Shaping a minibinder against Rhizobium DsbE

The binder covers a surface where a tryptophan-bearing loop runs into a helix displaying valine, proline and leucine. Nearby loops offer exposed backbone groups, and several acidic side chains border the patch. This surface belongs to a DsbE family thiol:disulfide interchange protein from Rhizobium.

Target sequence: MAGRRHPAVDLAPLAGLQAPSLNDQRLDGHIAVVNIFASWCVPCRLEHPALMELAKDPRIKLVGINYKDAPEKAAAFLQENGNPLAAIGIDTTGRSSIDWGVYGVPETFVIDRTGRIVLRHVGPIDEKSLTMDILPVLEENIAAE

Starting binder, 93 residues: SRRARLRAAALLAIALALRLVEQGGDESEAIDFLNEIQKISPAARRFFDDVQQDAPPGSEEFEEFDRLVENLTLEELREAMRAVRRAIEELLR

The two are predicted to dock like this:
């Protein structure tokens, strides 16, 4: 996956939120972070504060793929905890996430401006992994403009 | 059965991680614990996801496990987390 172009994406929006749907145009030309998550996923709930922190950086585009979830539960989760995601696509069957090589959640991908995956983070992000793993890659790719 | 024991251990692990954070434990500690279990194998990650989809927090089954750990101190939670990790590792061998 690393070094390869991201899979084609054209996913329906998460109903009940004002966030736009997720497609290739949301990713291409940006330093993007794609988070694959579900409301039933406890590690996803634990990583949420790190995602809220990451979303504060206007140089990146943080987006989500909602994995095998009920739309109303996913919307409630984001409404209750805050929504760090600039765009959200639903993947109710999990088939789109298979294109990303994802069979469990959460997973986070960093994508450069040319659409190439430059980092895959398996499992939840915390303050430590955000600082030591995610942010250095983001800064490198932001600088490489 | 082995599958039933693994399911119970998974639910207990999740309940312990949530209680650790609720009792003022470090979120990183709970995350590290769950990560170490789920990194045992790709099958372990898939199993944990399936269990969580089937018995998420708030479900009757999950709440039975949460009640087992609701009164543990932080040190007791950490001890139980270590024990549950060992049990899961043995069940996945």
């Amino acid at each position: 996956m690393a070094g390869r172009r991201h899979p084609a994406v054209d996913l329906a929006p998460l109903a009940g939120l004002q966030a736009p749907s997720l497609n290739d145009q949301r990713l291409d030309g940006h330093i993007a972070v794609v988070n694959i998550f579900a409301s039933w996923c406890v590690p996803c709930r634990l990583e949420h504060p790190a995602l809220m922190e990451l979303a504060k950086d206007p140089r990146i585009k943080l987006v989500g793929i909602n994995y095998k979830d009920a739309p109303e539960k996913a919307a409630a989760f984001l409404q209750e905890n805050g929504n760090p995601l600039a765009a959200i696509g639903i993947d109710t069957t999990g088939r789109s996430s298979i294109d990303w090589g994802v069979y469990g959640v959460p997973e986070t991908f960093v994508i450069d401006r040319t659409g190439r995956i430059v980092l895959r983070h398996v499992g939840p992000i915390d303050e430590k992994s955000l600082t030591m793993d995610i942010l250095p890659v983001l800064e490198e790719n932001i600088a490489a403009e | 059965s082995r599958r039933a024991r693994l399911r119970a251990a998974a639910l207990l692990a999740i309940a312990l991680a949530l209680r650790l954070v609720e009792q003022g434990g470090d979120e990183s500690e709970a995350i590290d614990f769950l990560n170490e279990i789920q990194k045992i194998s790709p099958a372990a990650r898939r199993f944990f996801d399936d269990v969580q989809q089937d018995a998420p927090p708030g479900s009757e089954e999950f709440e039975e496990f949460d009640r087992l750990v609701e009164n543990l101190t932080l040190e007791e939670l950490r001890e139980a987390m270590r024990a549950v990790r060992r049990a899961i590792e043995e069940l996945l061998r």

All structures and effects described here are computed by a structure prediction model, so real binding may differ. Each variant is made from the best design so far, called the reference, and compared with it. Mutations always refer to the binder.

1. What happens when Ile31Lys in helix 2 is combined with Pro56Arg in a loop? Predicted affinity decreases sharply. In the reference, Ile31 rests against the target's Leu46, Pro124 and Asp126, while Pro56 lies on target Trp40. The variant cannot be placed reliably on the target, so its contacts are unknown. Long, charged side chains may fit these largely nonpolar sites poorly, but either mutation could be responsible.

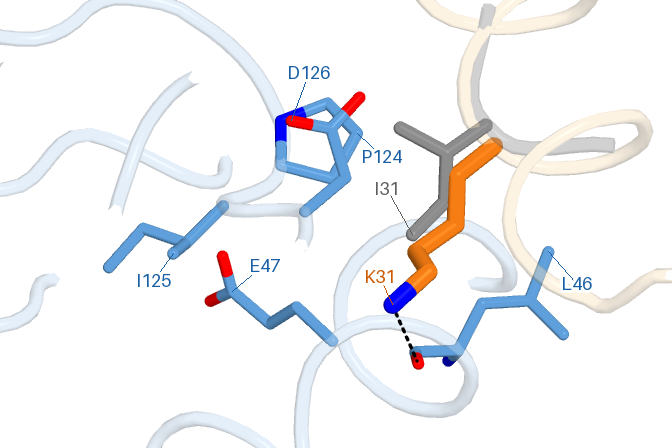
Ile31Lys, with the old side chain in gray, the new one in orange, and target residues including Leu46, Pro124 and Asp126 in blue. Only one of the repeated predictions is pictured each time, with dashes for its possible hydrogen bonds; the text counts only contacts that most of the models share.

2. How does the binder fare with Ser28His in helix 2 and Asp49Phe in helix 3? It is predicted to bind much worse. His28 keeps serine's hydrogen bond to target Asp126 and also reaches target Lys128. Phe49 lies against target Gly104 and Val105, but its ring cannot make aspartate's hydrogen bond to the Val105 backbone, and contact with target Trp40 disappears. Binder Arg45 also loses its backbone hydrogen bonds, suggesting that the bulky ring disturbs a polar network, although neither mutation is tested alone.

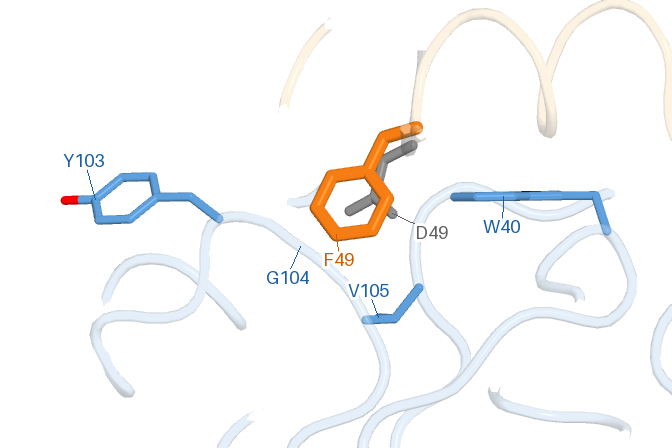
Asp49Phe beside target Trp40, Tyr103, Gly104 and Val105.

3. What does Gln53Pro do in helix 3? The modelled interaction gets much weaker. Proline touches target Trp40 just as glutamine does, but binder Asp49 loses its contact with that ring, and binder Arg45 loses its hydrogen bond to the target's Pro106 backbone and its packing against Glu107. Proline lacks the amide hydrogen that supports a helix, so it probably distorts this segment.

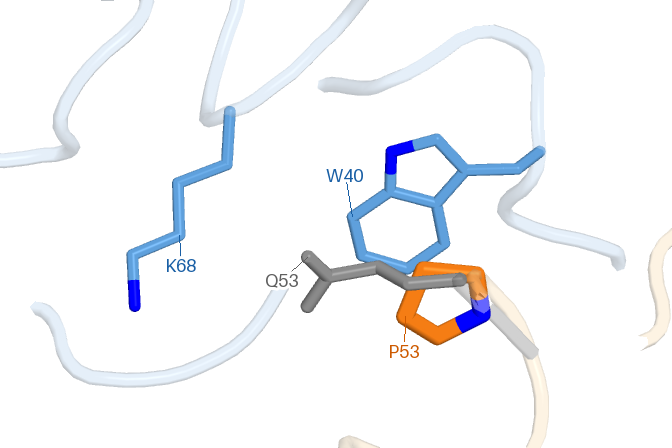
Gln53Pro with target Trp40 and Lys68.

4. What follows from pairing Ser28Asp with Ala44Gly in helix 3? Predicted affinity is about the same, and the reference stays. Asp28 exchanges serine's hydrogen bond to target Asp126 for one to the backbone of target Glu127, while coming close to that residue's negative charge. Binder position 44 has no lasting contact with the target as either alanine or glycine.

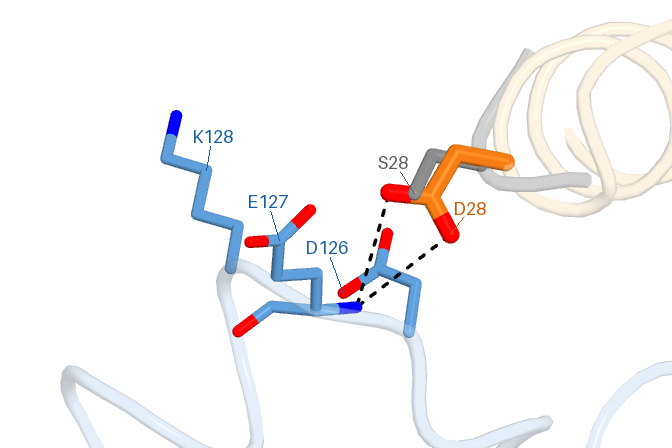
Ser28Asp near target Asp126, Glu127 and Lys128.

5. What about Ser28Asp by itself? The predicted effect is again neutral. Asp28 makes the same exchange of hydrogen bonds, and binder Arg45 no longer packs against target Glu107. Gains and costs may roughly cancel. Comparison with the previous variant suggests that Ala44Gly matters little, and neither mutation is kept.

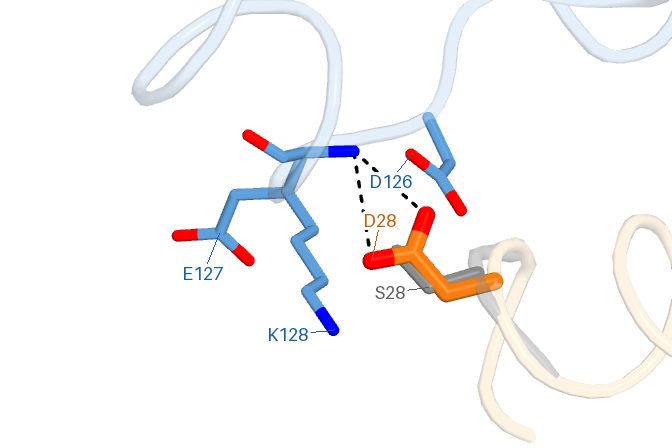
Ser28Asp and the target stretch from Asp126 to Lys128.

6. How does Arg45Thr in helix 3 affect the design? It is expected to hurt. The binder's arginine forms a salt bridge with target Glu107 and hydrogen bonds to the backbone of target Gly104 and Pro106. Threonine makes no steady contact, presumably because it has neither the reach nor the positive charge. The starting design remains the reference.

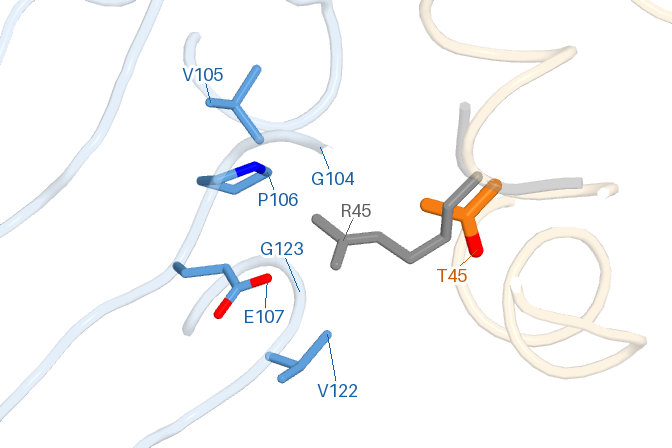
Arg45Thr with target residues including Gly104, Pro106 and Glu107.

7. What comes of Asp49Asn together with the loop mutation Asn71Gly? Predicted affinity increases greatly, and this variant becomes the reference. Asn49 keeps the contact with target Gly104 and the hydrogen bond to the Val105 backbone, though not the contact with Trp40, and binder Arg46 now meets target Tyr103. A neutral amide can both donate and accept hydrogen bonds and is easier to bury than a carboxylate, which may suit this site. Binder position 71 has no steady target contact before or after, but an indirect contribution cannot be excluded.

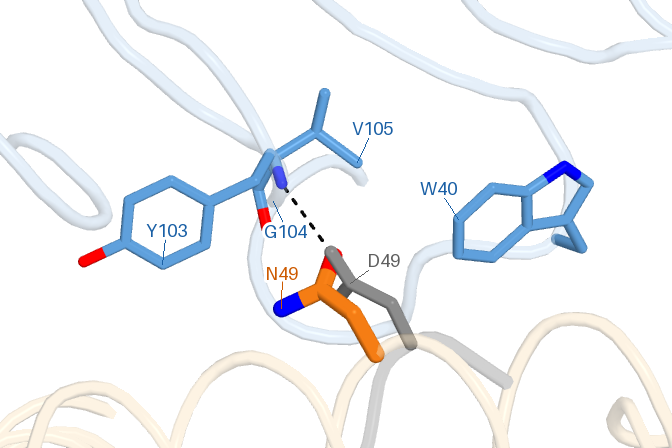
Asp49Asn alongside target Trp40, Tyr103, Gly104 and Val105.

8. Where do Arg45Asn and the helix 4 mutation Leu68Gln take the design? The modelled interaction gets weaker. Asn45 retains nothing of arginine's salt bridge to target Glu107, its backbone hydrogen bonds or its packing against target Gly104 and Val122. Binder position 68 stays clear of the interface. The resemblance to Arg45Thr points to the lost arginine, though Leu68Gln could affect the binder's own packing.

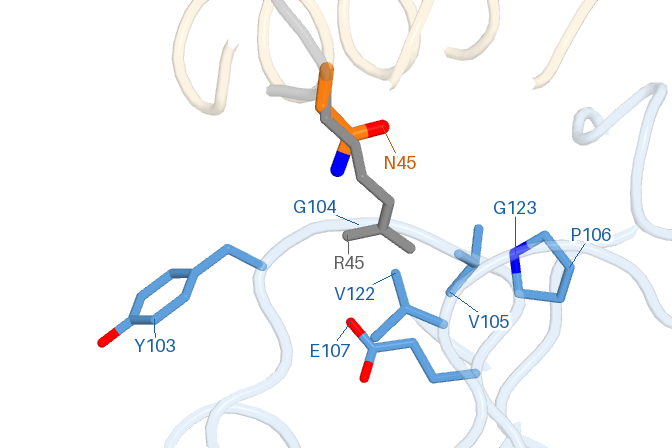
Arg45Asn with target residues including Gly104, Glu107 and Val122.

9. What if histidines enter through Ile31His and Arg45His? The predicted effect is strongly negative. His31 forms hydrogen bonds to target Asp126 and the Pro124 backbone but gives up isoleucine's contact with Leu46, and binder Ser28 lets go of Asp126. His45 touches target Gly104 and bonds to the Val105 backbone, without bridging to Glu107. The new hydrogen bonds apparently do not repay what is lost, though the cost cannot be divided between the mutations.

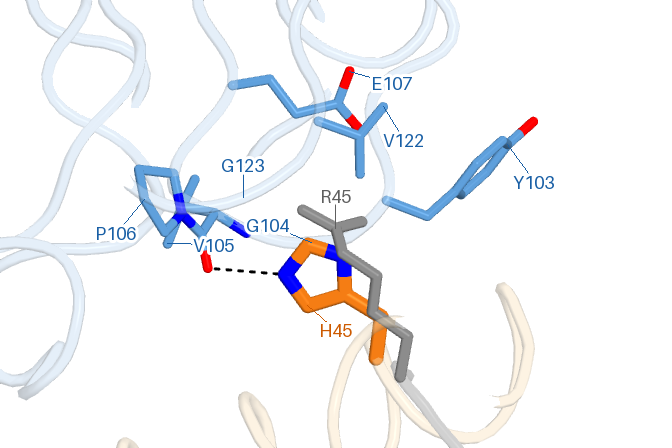
Arg45His with target residues including Gly104, Val105 and Glu107.

10. How does glutamine compare with arginine in Arg45Gln? This variant is predicted to bind far worse. Gln45 only grazes target Gly104, Val105, Glu107 and Val122, and the salt bridge and backbone hydrogen bonds are gone. A fairly long polar side chain thus seems insufficient without arginine's charged tip. The contacts do not explain why the loss is larger than with threonine or asparagine.

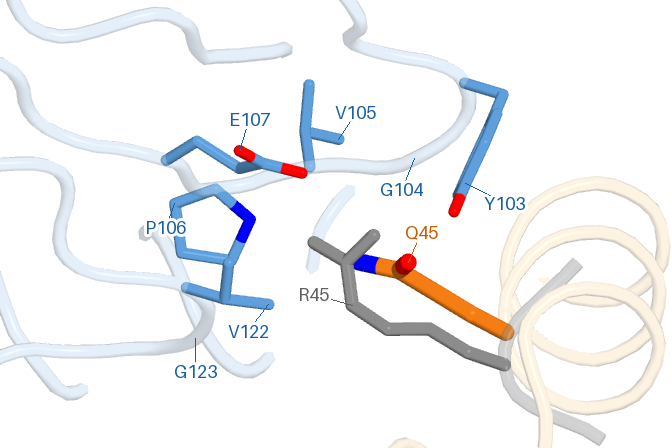
Arg45Gln with target residues including Gly104, Val105, Glu107 and Val122.

11. What is the result of Ile31Thr and Leu34Pro, both in helix 2? The pair is expected to hurt severely. Thr31 still touches target Leu46 and Pro124 and adds a hydrogen bond to Asp126, while Pro34 keeps leucine's contact with target Pro43 and reaches Pro124. Binder Glu27 takes over from Ser28 against target Asp126. These contacts alone do not account for the drop, but proline may strain the helix, and both replacements offer less nonpolar surface to bury.

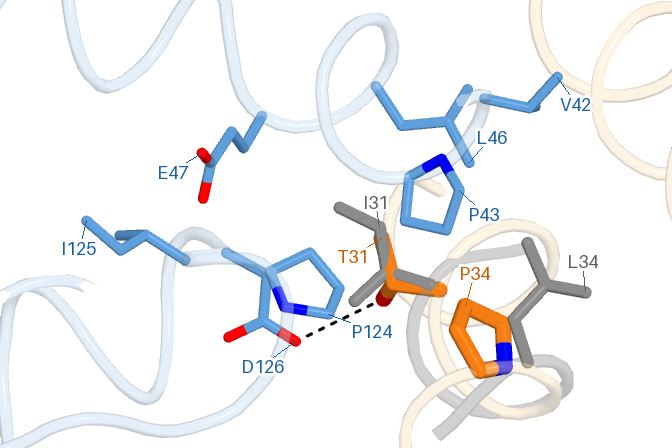
Ile31Thr and Leu34Pro with target residues including Pro43, Leu46, Pro124 and Asp126.

12. What do Ile14Val in helix 1 and Arg46Glu in helix 3 bring? The modelled interaction is essentially unchanged, and neither is carried forward. Valine preserves isoleucine's contact with target Val42, whereas Glu46 only brushes target Tyr103, on which the arginine rests. Unless the mutations offset each other, that tyrosine contact seems to contribute little.

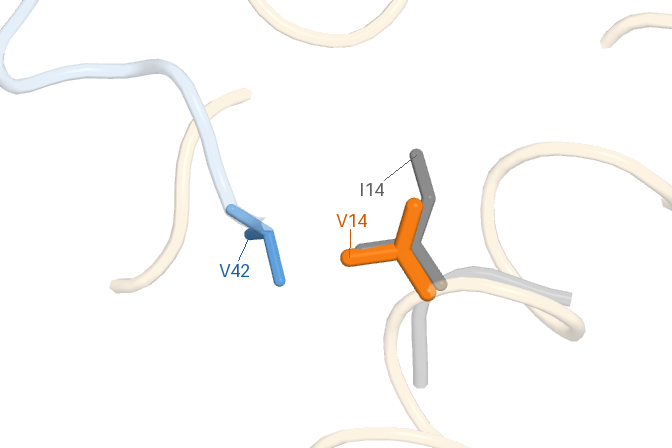
Ile14Val next to target Val42.

13. What happens when Asp32Gly removes a negative charge from helix 2? Predicted affinity holds about level, so the reference stands. Asp32 sits near the like charge of target Asp126, while glycine makes no persistent contact. Any relief from repulsion may be offset by a more flexible helix and by the accompanying loss of binder Ser28's hydrogen bond to Asp126.

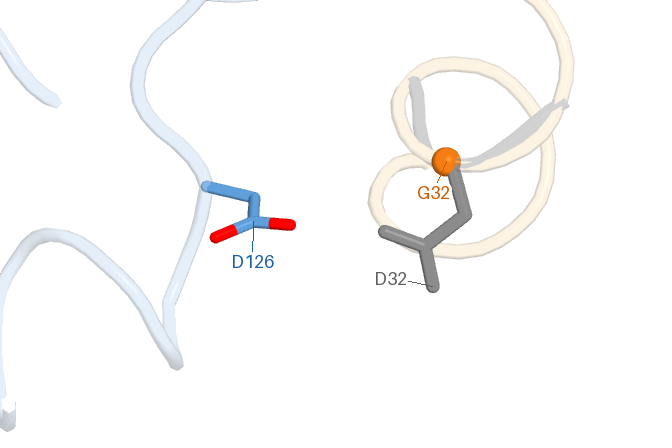
Asp32Gly near target Asp126.

14. How does the design respond to Gln53His with Pro56Leu? Predicted affinity decreases. His53 stays on target Trp40 and adds packing and a backbone hydrogen bond with target Lys68. Leu56, however, only skims target Trp40 and Val42, and binder Pro57 loses its contact with Val42. The rigid Pro56 may hold this loop against the target, although the histidine could share the blame.

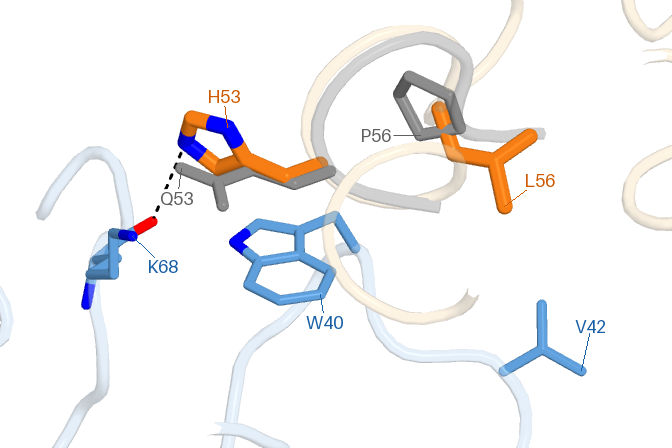
Gln53His and Pro56Leu with target Trp40, Val42 and Lys68.

15. What is the effect of Lys39Phe in helix 2? The variant is predicted to bind better and becomes the reference. Lysine has no settled contact with the target, whereas phenylalanine lies across target Val122 and Gly123. Binder Ala30 also meets target Leu46, while binder Arg45 gives up its contact with Val122. The ring probably extends the buried surface, since valine offers a nonpolar partner and glycine allows a close approach.

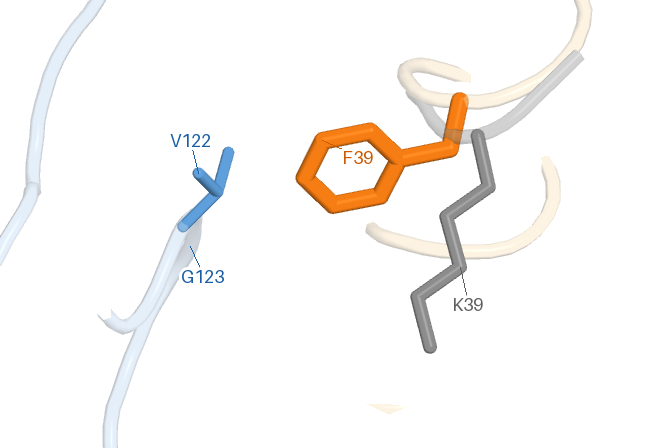
Lys39Phe beside target Val122 and Gly123.

16. What do Phe39Met and Asn49Ser do together? Their predicted effect is negative, and both are set aside. Met39 keeps the contact with target Val122 but misses Gly123, and binder Ala30 leaves target Leu46. Ser49 makes only glancing contacts and lacks asparagine's hydrogen bond to the target's Val105 backbone. Serine may be too short, and methionine may cover less than a flat ring, so either could contribute.

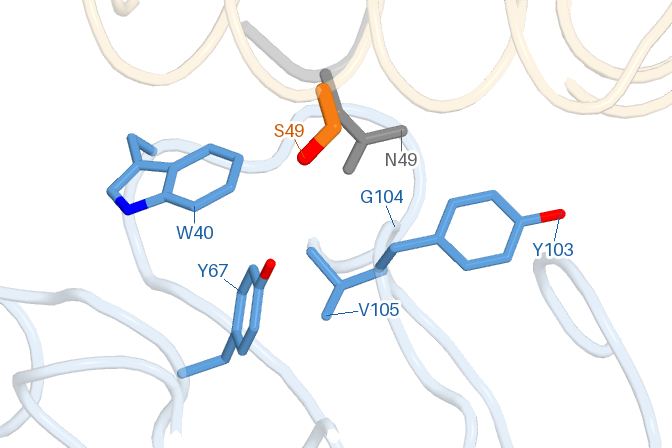
Asn49Ser with target residues including Trp40, Gly104 and Val105.

17. How do Ile14Leu in helix 1 and Gln52Asn in helix 3 turn out? The modelled interaction gets stronger, and both are kept. Leu14 touches target Val42, as isoleucine does. Asn52 preserves glutamine's contact with target Trp40 and its hydrogen bond to the Val42 backbone, while adding a bond to the Trp40 backbone and packing against Cys41 and Val42. Elsewhere, binder Glu27 reaches target Pro49, and binder Pro57 reaches the target's Arg45. The shorter amide appears to fit more snugly, though Leu14 may also contribute.

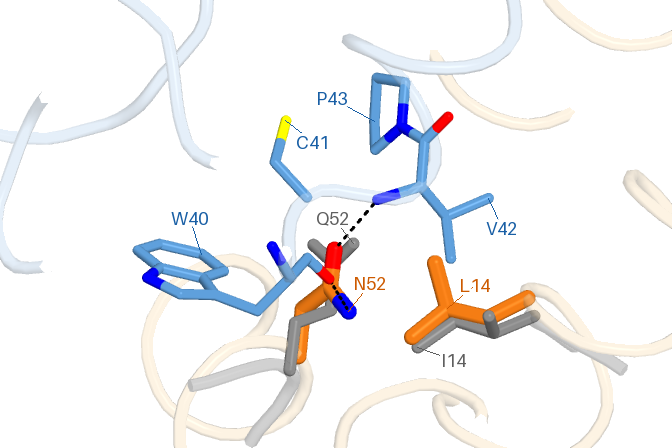
Gln52Asn and Ile14Leu with target Trp40, Cys41, Val42 and Pro43.

The best design overall carries Ile14Leu, Lys39Phe, Asp49Asn, Gln52Asn and Asn71Gly. It is predicted to bind far better than the starting binder, and its interface is modelled with confidence.

Final sequence: SRRARLRAAALLALALALRLVEQGGDESEAIDFLNEIQFISPAARRFFNDVNQDAPPGSEEFEEFDRLVEGLTLEELREAMRAVRRAIEELLR

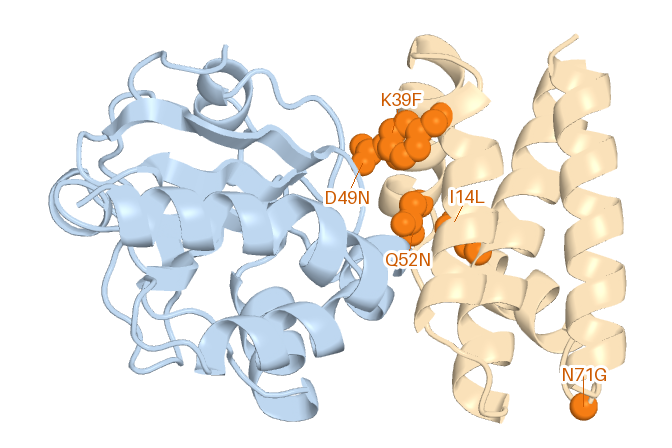
The whole final complex, with the target in pale blue, the binder in pale orange and the side chains that differ from the start as orange spheres.

Against this target, the predictions favor well-placed polar groups on binder helix 3. The clearest preference is for arginine at position 45, which reaches target Glu107 and the Gly104 backbone. Asparagine is favored at binder positions 49 and 52, where it bonds to the target backbone at Val105 and at Trp40 and Val42, respectively, although each arrives alongside another mutation.

Around these groups, the predictions favor nonpolar cover: an aromatic ring at binder position 39 over target Val122 and Gly123, Ile31 against target Leu46 and Pro124, Leu34 on target Pro43, and aliphatic side chains at positions 14 and 18 on target Val42. The binder's Pro56 and Pro57 also appear worth keeping beside target Trp40 and Val42. Support for positions 14, 31, 34 and 56 comes from paired mutations, and for 18 and 57 from contacts alone.

The predictions leave some freedom at binder positions 28, 32, 44 and 46. They argue against replacing the binder's Arg45 or putting proline into the interface helices and, less certainly, against polar residues at position 31 and bulky or very short ones at position 49.